The target was the DUF2185 domain-containing protein.

Target sequence: MGSKQQRWPFPVGPDARAATTKRIVHEGHPILAVVHDIDGDWEFIDNGPLELDDLMLVHLAHIVEHYPEVIEFADLPPGWEARRVDATSDWRRSPLTVEPN

Starting binder sequence: PSKSEALEYARFILQVEQYAEENRKEFKEFLEKAKKNLDNIVDYLEKFIIFVVKDPKDKKKLLELYYKVKKIMEENPKKLYELLLSLLQ

Predicted starting complex, target first:
């Protein structure tokens, strides 16, 4: 008798922190980019400017609870992003550009 | 800082989280020292990294990120403290 597998969709646990913005968390701005970077970290941002004071780190569970649409992108490989122009546009997945030093 | 610089800073803090969890006592001691003297928080953070990261390849990688964002951290020590403190929540 096996127990049912937990249905958490991301490769990191729900308590893992991701980068986002105060505008998204506190002001309800839509998430327009989901980034899974090469180091395995996640980012949930919009297309607007990002100032340091706007930066927040939140648990993934918080993002999933309030923005369940991001679950579609839990299978993004490291080094990939999904991005859309606005909240009603289709998403496009693409690799991140590798930046030389 | 540009959007890329702010995200690079966030990525650095997220990489520090691993070592903060693995070295919770040392991380809390670092934060208590930083709270008492925020002007030195960036230097204290470097010393924390050097002390707790034992693997030379991991240490080199994390210090490279540290140096990329060092100027941004020095420009706003209070924001750095806020972000690092959030790793205990």
């Amino acid at each position: 008798m096996g127990s049912k597998q937990q249905r958490w969709p991301f490769p990191v646990g729900p308590d893992a922190r991701a980068a986002t913005t105060k505008r998204i968390v506190h002001e309800g701005h839509p998430i327009l980019a989901v980034v899974h970077d090469i180091d395995g970290d996640w980012e949930f941002i919009d297309n607007g400017p990002l100032e340091l004071d706007d930066l927040m780190l939140v648990h993934l569970a918080h993002i999933v609870e309030h923005y369940p649409e991001v679950i579609e992108f839990a299978d993004l490989p490291p080094g990939w992003e999904a991005r859309r122009v606005d909240a009603t546009s289709d998403w496009r997945r693409s690799p991140l550009t590798v930046e030389p030093n | 800082p540009s959007k890329s610089e702010a995200l690079e800073y966030a990525r650095f803090i997220l990489q520090v989280e691993q070592y903060a969890e693995e070295n919770r006592k040392e991380f809390k001691e670092f934060l208590e020292k930083a709270k008492k003297n925020l002007d030195n928080i960036v230097d204290y953070l470097e010393k924390f990294i050097i002390f707790v990261v034992k693997d030379p390849k991991d240490k080199k990688k994390l210090l490279e990120l540290y140096y990329k964002v060092k100027k941004i951290m020095e420009e706003n020590p209070k924001k750095l403290y806020e972000l690092l403190l959030s790793l205990l929540q």

All structures and mutational effects described here were computed, and none was measured in an experiment.

## Mutant 1: L88M

Binder L88, in helix 5, only grazed target R17. The L88M mutant ranked about level with its parent, the starting design, and was not kept. Methionine made no consistent contact with the target, suggesting that this position contributed little.

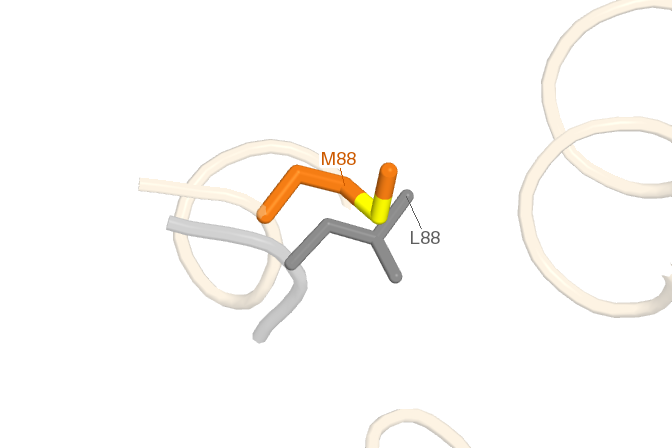
Close-up of L88M, with the old side chain in gray and the new in orange; target residues, blue in other close-ups, were too distant to be drawn. In every panel, a dashed line is a polar contact in that particular model; the description keeps to bonds found in a majority of the models.

## Mutant 2: K3Y/L14Q

Both mutations lay in helix 1. Binder K3 hydrogen-bonded to the backbone of target D46 and G48, rested on L50 and sat near the like-charged R83, while binder L14 contacted target R17, D41 and L57. The pair was predicted to impair binding severely. The mutant could not be placed reliably on the target, so its contacts were unknown. Losing lysine's hydrogen bonds or leucine's nonpolar surface could have been responsible.

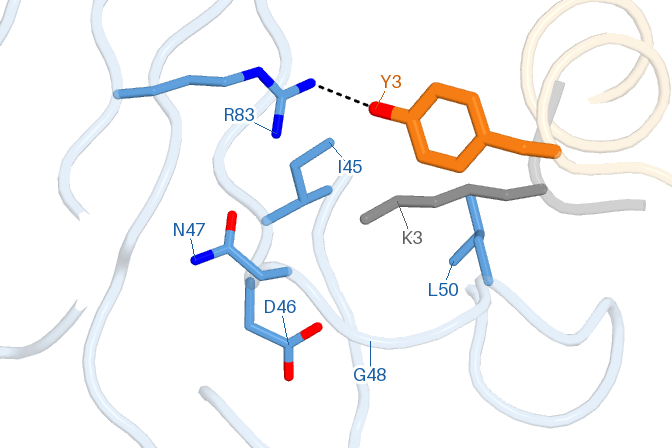
K3Y with target I45, D46, N47, G48, L50 and R83.

## Mutant 3: E17R

Binder E17, in helix 1, lay against target R17 and formed a salt bridge with it. Reversing its charge gave a mutant that ranked worse than the parent. The new arginine still touched target R17, probably at the cost of repulsion between the positive charges, and binder I13 lost contact with target L57.

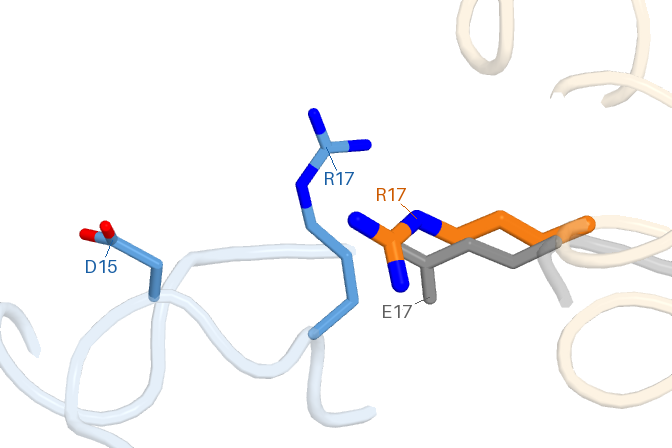
Binder mutation E17R with target D15 and R17.

## Mutant 4: K3I/R11Q

This helix 1 pair replaced binder K3, with its hydrogen bonds to the target backbone, and binder R11, which scarcely reached target D41. Predicted binding was essentially unchanged, and the parent was retained. Binder I3 found no stable partner and I13 left target L57, whereas binder Q11 hydrogen-bonded to target D37 and contacted E43. These gains and losses may have cancelled.

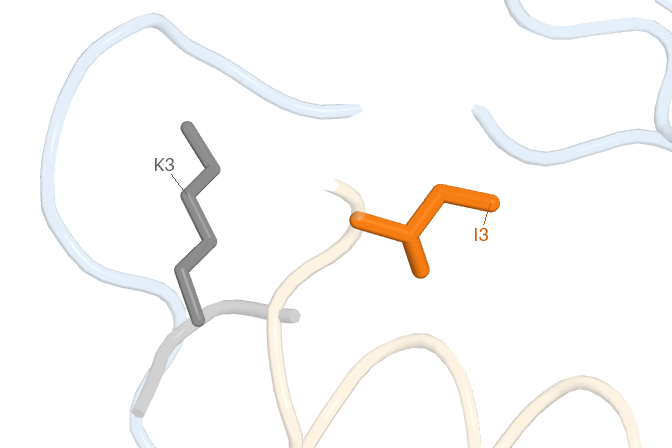
K3I, with the old binder superimposed on the new pose and no target residue near enough to be drawn.

## Mutant 5: I13F

Binder I13, in helix 1, rested against target L57. With phenylalanine there, the design ranked about the same and was not adopted. The binder shifted, bringing F13 onto target L52 and L55, its L7 onto target V35, and its L14 onto target A19 and E43. The shift apparently accommodated the ring, but binder Y9 left target L52 and binder E17 lost its salt bridge.

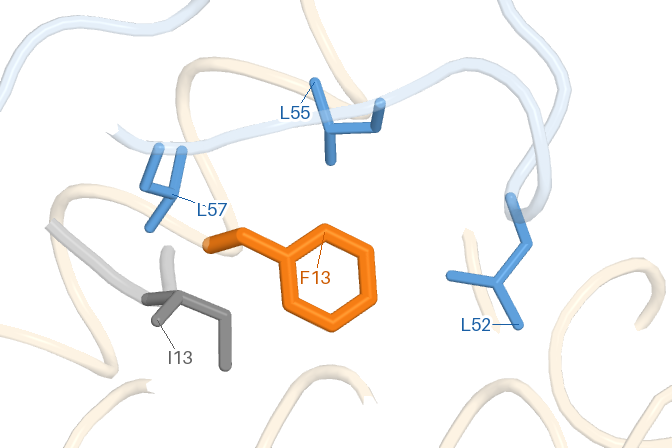
I13F with target L52, L55 and L57.

## Mutant 6: P1W/K79L

The binder's N-terminal P1 brushed target L50 and L52. Its K79, in helix 5, contacted target L52 and D53, hydrogen-bonded to the L55 backbone and lay near the like-charged K22. P1W/K79L left the ranking much as it was, and the parent stood. Tryptophan only skimmed target L50, and leucine touched only target L52. Relief of charge repulsion may have offset the lost hydrogen bond.

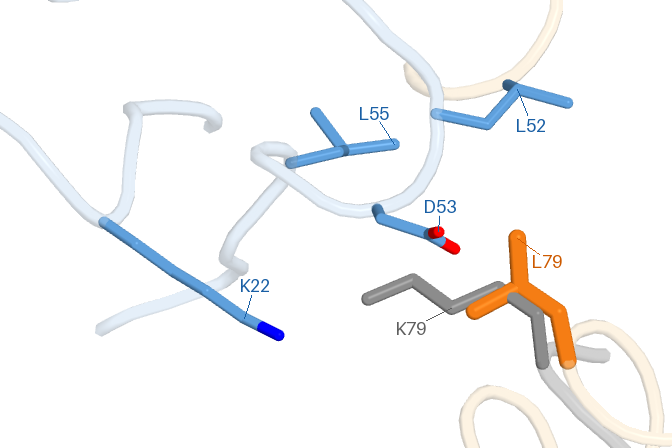
K79L with target K22, L52, D53 and L55.

## Mutant 7: A6V

Binder A6, in helix 1, contacted only target L50. Substituting valine was predicted to improve binding markedly, and this mutant became the parent. Valine reached target L50, E51, L52 and L55. Its branched, nonpolar side chain probably filled space along this leucine-rich stretch that alanine's methyl group had left empty.

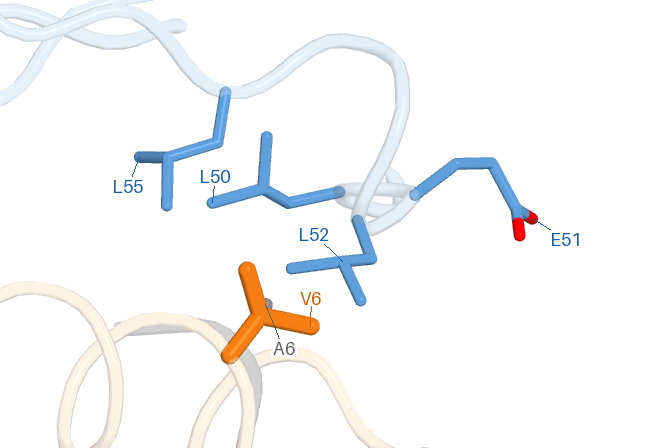
A6V with target L50, E51, L52 and L55.

## Mutant 8: L14F

In the A6V parent, binder L14 sat against target R17, D41 and L57. The L14F mutant ranked far worse. Phenylalanine kept those neighbors and added target A18 and A19, but hydrogen bonds from binder K3 to target G48 and from binder Q15 to target D41 disappeared. The larger ring may have unseated helix 1, outweighing a new salt bridge between binder E82 and target K22.

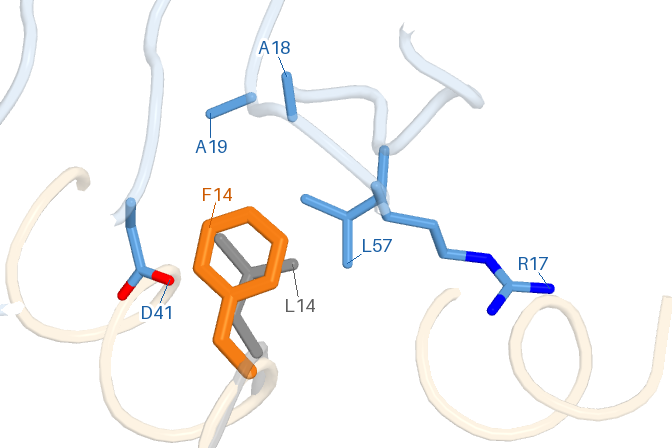
L14F with target R17, A18, A19, D41 and L57.

## Mutant 9: L7A

Binder L7, in helix 1, leaned on target L50. Truncation to alanine was predicted to impair binding strongly. Alanine hardly reached target E43 or L50, binder K3 lost its hydrogen bond to target D46, and binder V6 and Y9 separated from target L55. Leucine's bulk likely helped to seat this end of the helix.

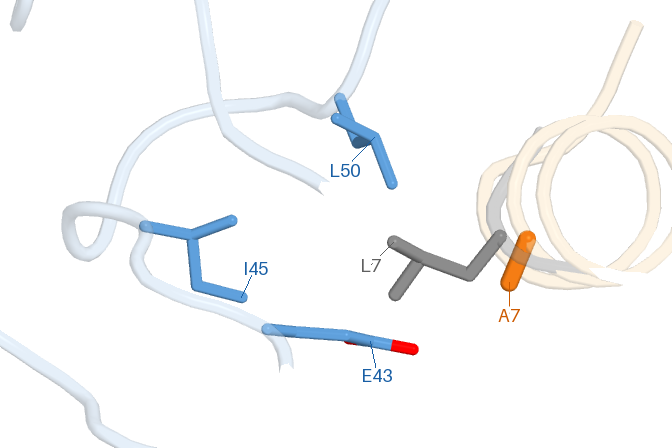
L7A with target E43, I45 and L50.

## Mutant 10: I13F with V6

I13F recurred in the A6V parent, where binder I13 still contacted target L57. This time it ranked worse. Phenylalanine stayed on target L57, and binder I72 gained contact with target L52, but binder Y9 lost target L55. With valine at position 6, the binder may have been less free to shift and make room for the ring.

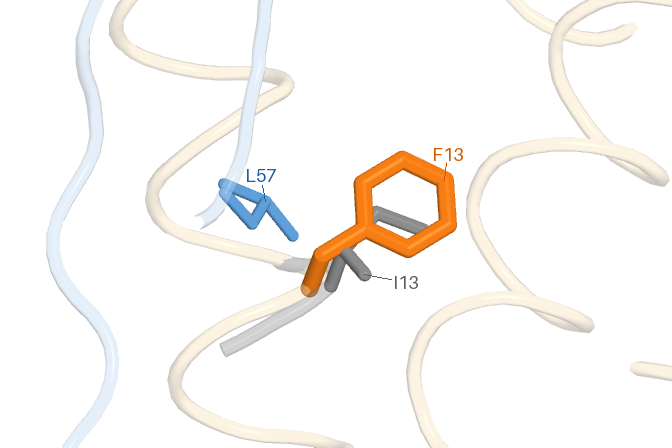
I13F with target L57.

## Mutant 11: I72M

Binder I72, in helix 4, made only glancing contact with target L52. Methionine had no appreciable effect on predicted binding and was not carried forward. It touched target L52 just as lightly, although binder Y9 lost contact with target L55. The position seemed peripheral enough to accept either nonpolar side chain.

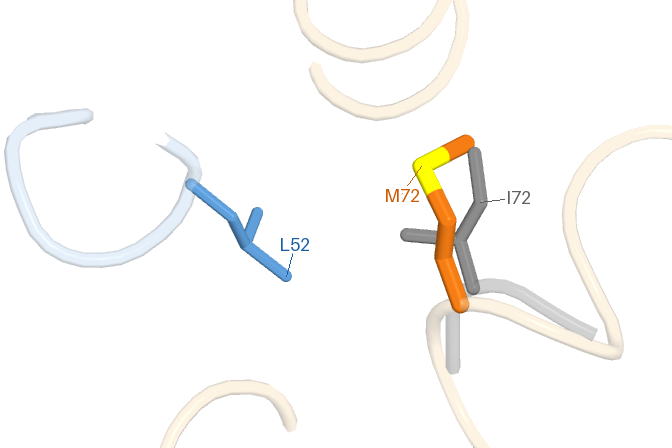
I72M with target L52.

## Mutant 12: L7Y

Here tyrosine replaced binder L7, the neighbor of target L50. The mutant ranked far worse than the parent. Tyrosine contacted target I45 as well as L50, yet the losses elsewhere matched those of L7A: binder K3 from target D46, and binder V6 and Y9 from target L55. Together, these mutants suggested that the site required a side chain of about leucine's size.

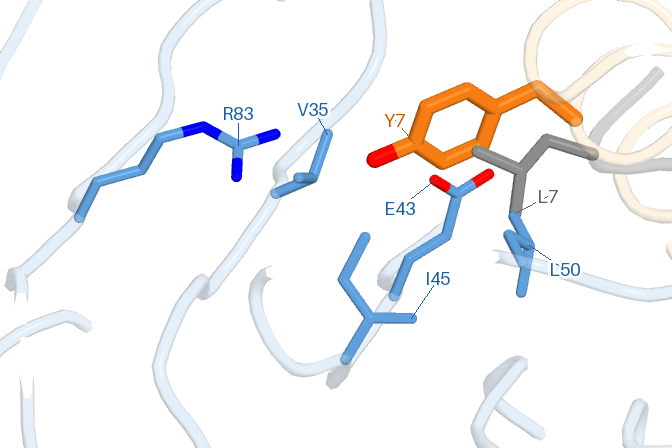
L7Y with target V35, E43, I45, L50 and R83.

## Mutant 13: L87D

Binder L87, in helix 5, lay just within reach of target R17. L87D ranked on a par with the parent, which was retained. Despite its complementary charge, aspartate formed no salt bridge with target R17, perhaps because it too only grazed that residue. The hydrogen bond between the binder S86 backbone and target R17 was lost without evident net cost.

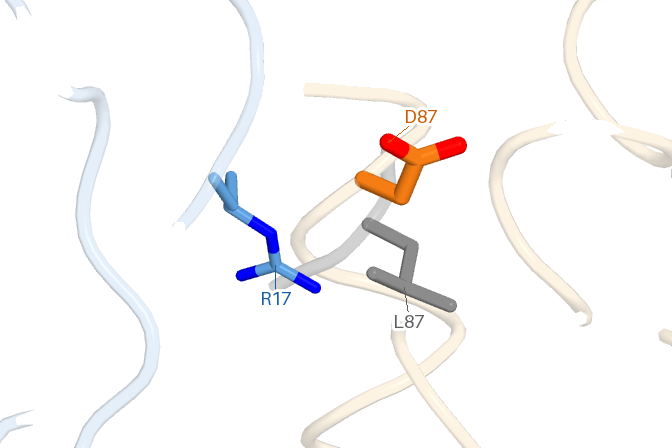
L87D with target R17.

## Mutant 14: K3N/N76D

Binder K3 hydrogen-bonded to the backbone of target D46 and G48, and the binder loop residue N76 hydrogen-bonded to target D53. Together the mutations were predicted to impair binding. Binder N3 bonded to the backbone of target G48 and L50 and touched P49, while binder D76 placed a negative charge beside target D53. Exchanging a hydrogen bond for repulsion was a plausible cause, although neither mutation was tested alone.

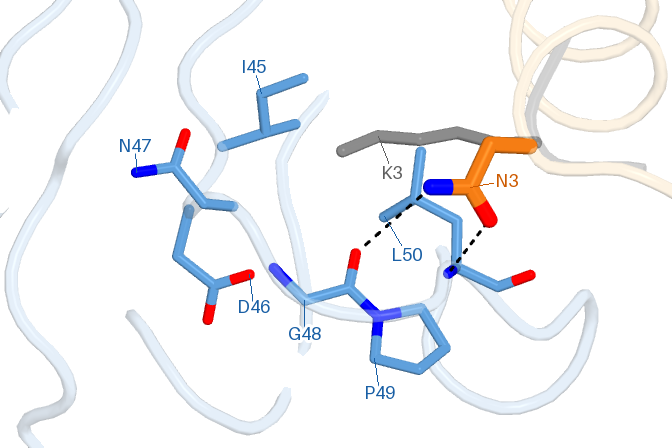
K3N with target I45, D46, N47, G48, P49 and L50.

## Mutant 15: Y9N/I72N

Binder Y9, in helix 1, covered target L52 and L55, and binder I72 lightly touched target L52. With asparagine at both positions, the design ranked worse. Binder N9 retained only target L52, binder N72 remained marginal, and binder V6 lost target L55. Small polar side chains probably covered these leucines poorly, but the individual effects could not be separated.

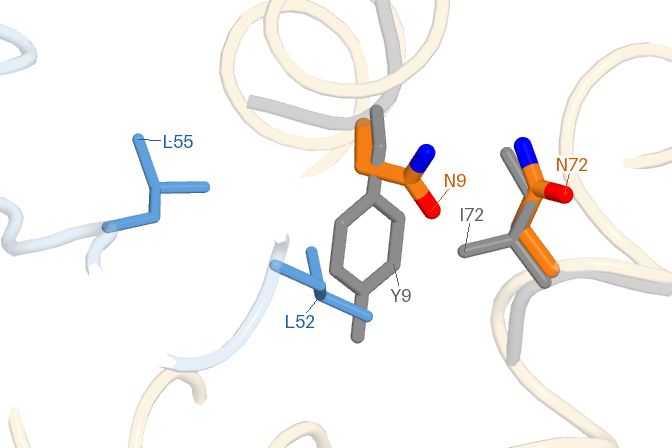
Y9N/I72N with target L52 and L55.

## Mutant 16: I13L/L83H

Binder I13 in helix 1 and L83 in helix 5 both rested on target L57. The double mutant ranked better and became the parent, keeping A6V. Binder L13 stayed on target L57, while binder H83 lay against target L55 and hydrogen-bonded to its backbone. Binder K79 gave up its own bond to that backbone and formed a salt bridge with target D53, which lost its hydrogen bond to binder N76. This polar rearrangement may have helped, as may leucine's different shape at position 13.

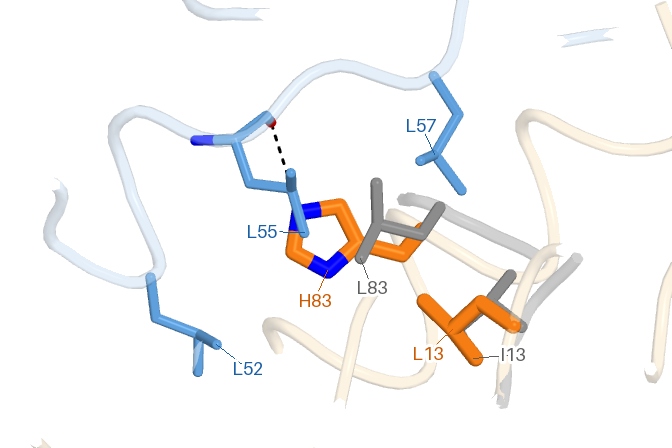
I13L/L83H with target L52, L55 and L57.

## Mutant 17: L13F

The newly installed binder L13 contacted target L57. Changing it to phenylalanine was predicted to impair binding substantially. The ring also contacted target L57, and the contacts offered no explanation. Phenylalanine here had thus been tolerated only in the starting design, where the binder shifted position.

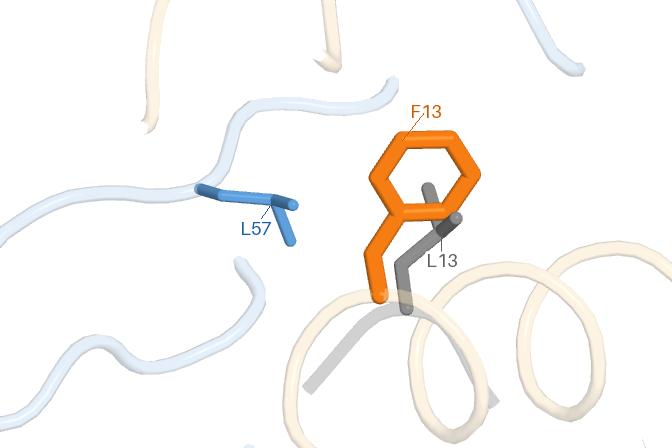
L13F with target L57.

## Mutant 18: E17S

Binder E17 still lay against target R17 and held its salt bridge. E17S was predicted to improve binding and was carried forward. Serine kept contact with target R17 without the charge pairing, binder L87 moved against that same arginine, and binder P1 met target L52. A salt bridge from binder R11 to target D37 was lost. A small neutral side chain may have let the binder settle around the arginine while avoiding the repulsion inferred for E17R.

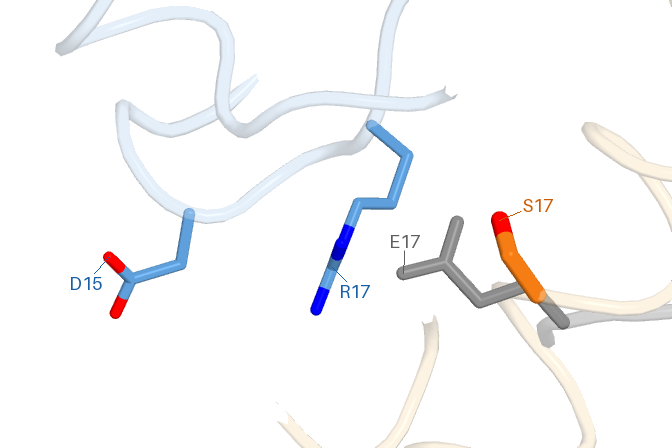
Binder mutation E17S with target D15 and R17.

## Mutant 19: L14Y/K79H

Binder L14 contacted target R17, A18, D41 and L57, and binder K79 touched target L52 and formed a salt bridge with D53. Against the E17S parent, this pair ranked far worse. Tyrosine reached target A16 but left A18 and L57, while histidine stayed on target L52 and D53 without the salt bridge. Binder K3 and Q15 lost the same hydrogen bonds as in L14F, which suggested that a ring again fitted poorly at position 14, although K79H may also have contributed.

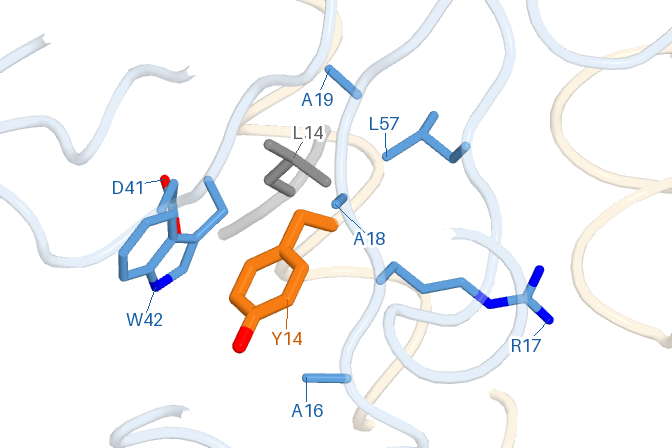
L14Y with target A16, R17, A18, A19, D41, W42 and L57.

## Final design and target preferences

The best design carried A6V/I13L/E17S/L83H. It ranked far better than the starting design, and its interface was predicted with confidence.

Final binder sequence: PSKSEVLEYARFLLQVSQYAEENRKEFKEFLEKAKKNLDNIVDYLEKFIIFVVKDPKDKKKLLELYYKVKKIMEENPKKLYEHLLSLLQ

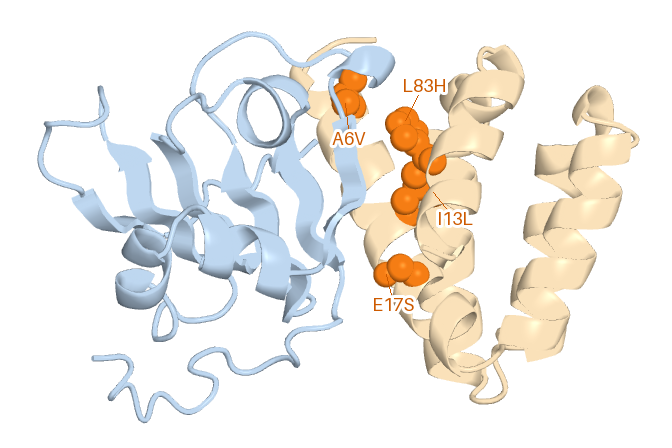
The final complex, with the target in pale blue, the binder in pale orange and side chains differing from the start as orange spheres.

The predictions favored a closely fitted nonpolar face on binder helix 1, formed by V6, L7, Y9, A10, L13 and L14, against target L50, L52, L55 and L57. Medium-sized aliphatic side chains fared best, notably valine at position 6 and leucine at 7 and 14. Around this face, binder K3 and H83 hydrogen-bonded to the target backbone, binder Q15 and Q18 to target D41, and binder K61 and K79 paired with target D39 and D53, respectively. H83 was favored jointly with L13, whereas K3 and K79 could each be replaced without net loss in a double mutant. Target R17 was best met by a small neutral residue at binder position 17, alongside backbone hydrogen bonds from the binder's C-terminal end.

The predictions argued against aromatic rings at binder positions 7, 13 and 14, truncation at 7 and positive charge at 17. Less certainly, because the evidence came from double mutants, they also disfavored a small polar residue at binder position 9 and a negative charge facing target D53.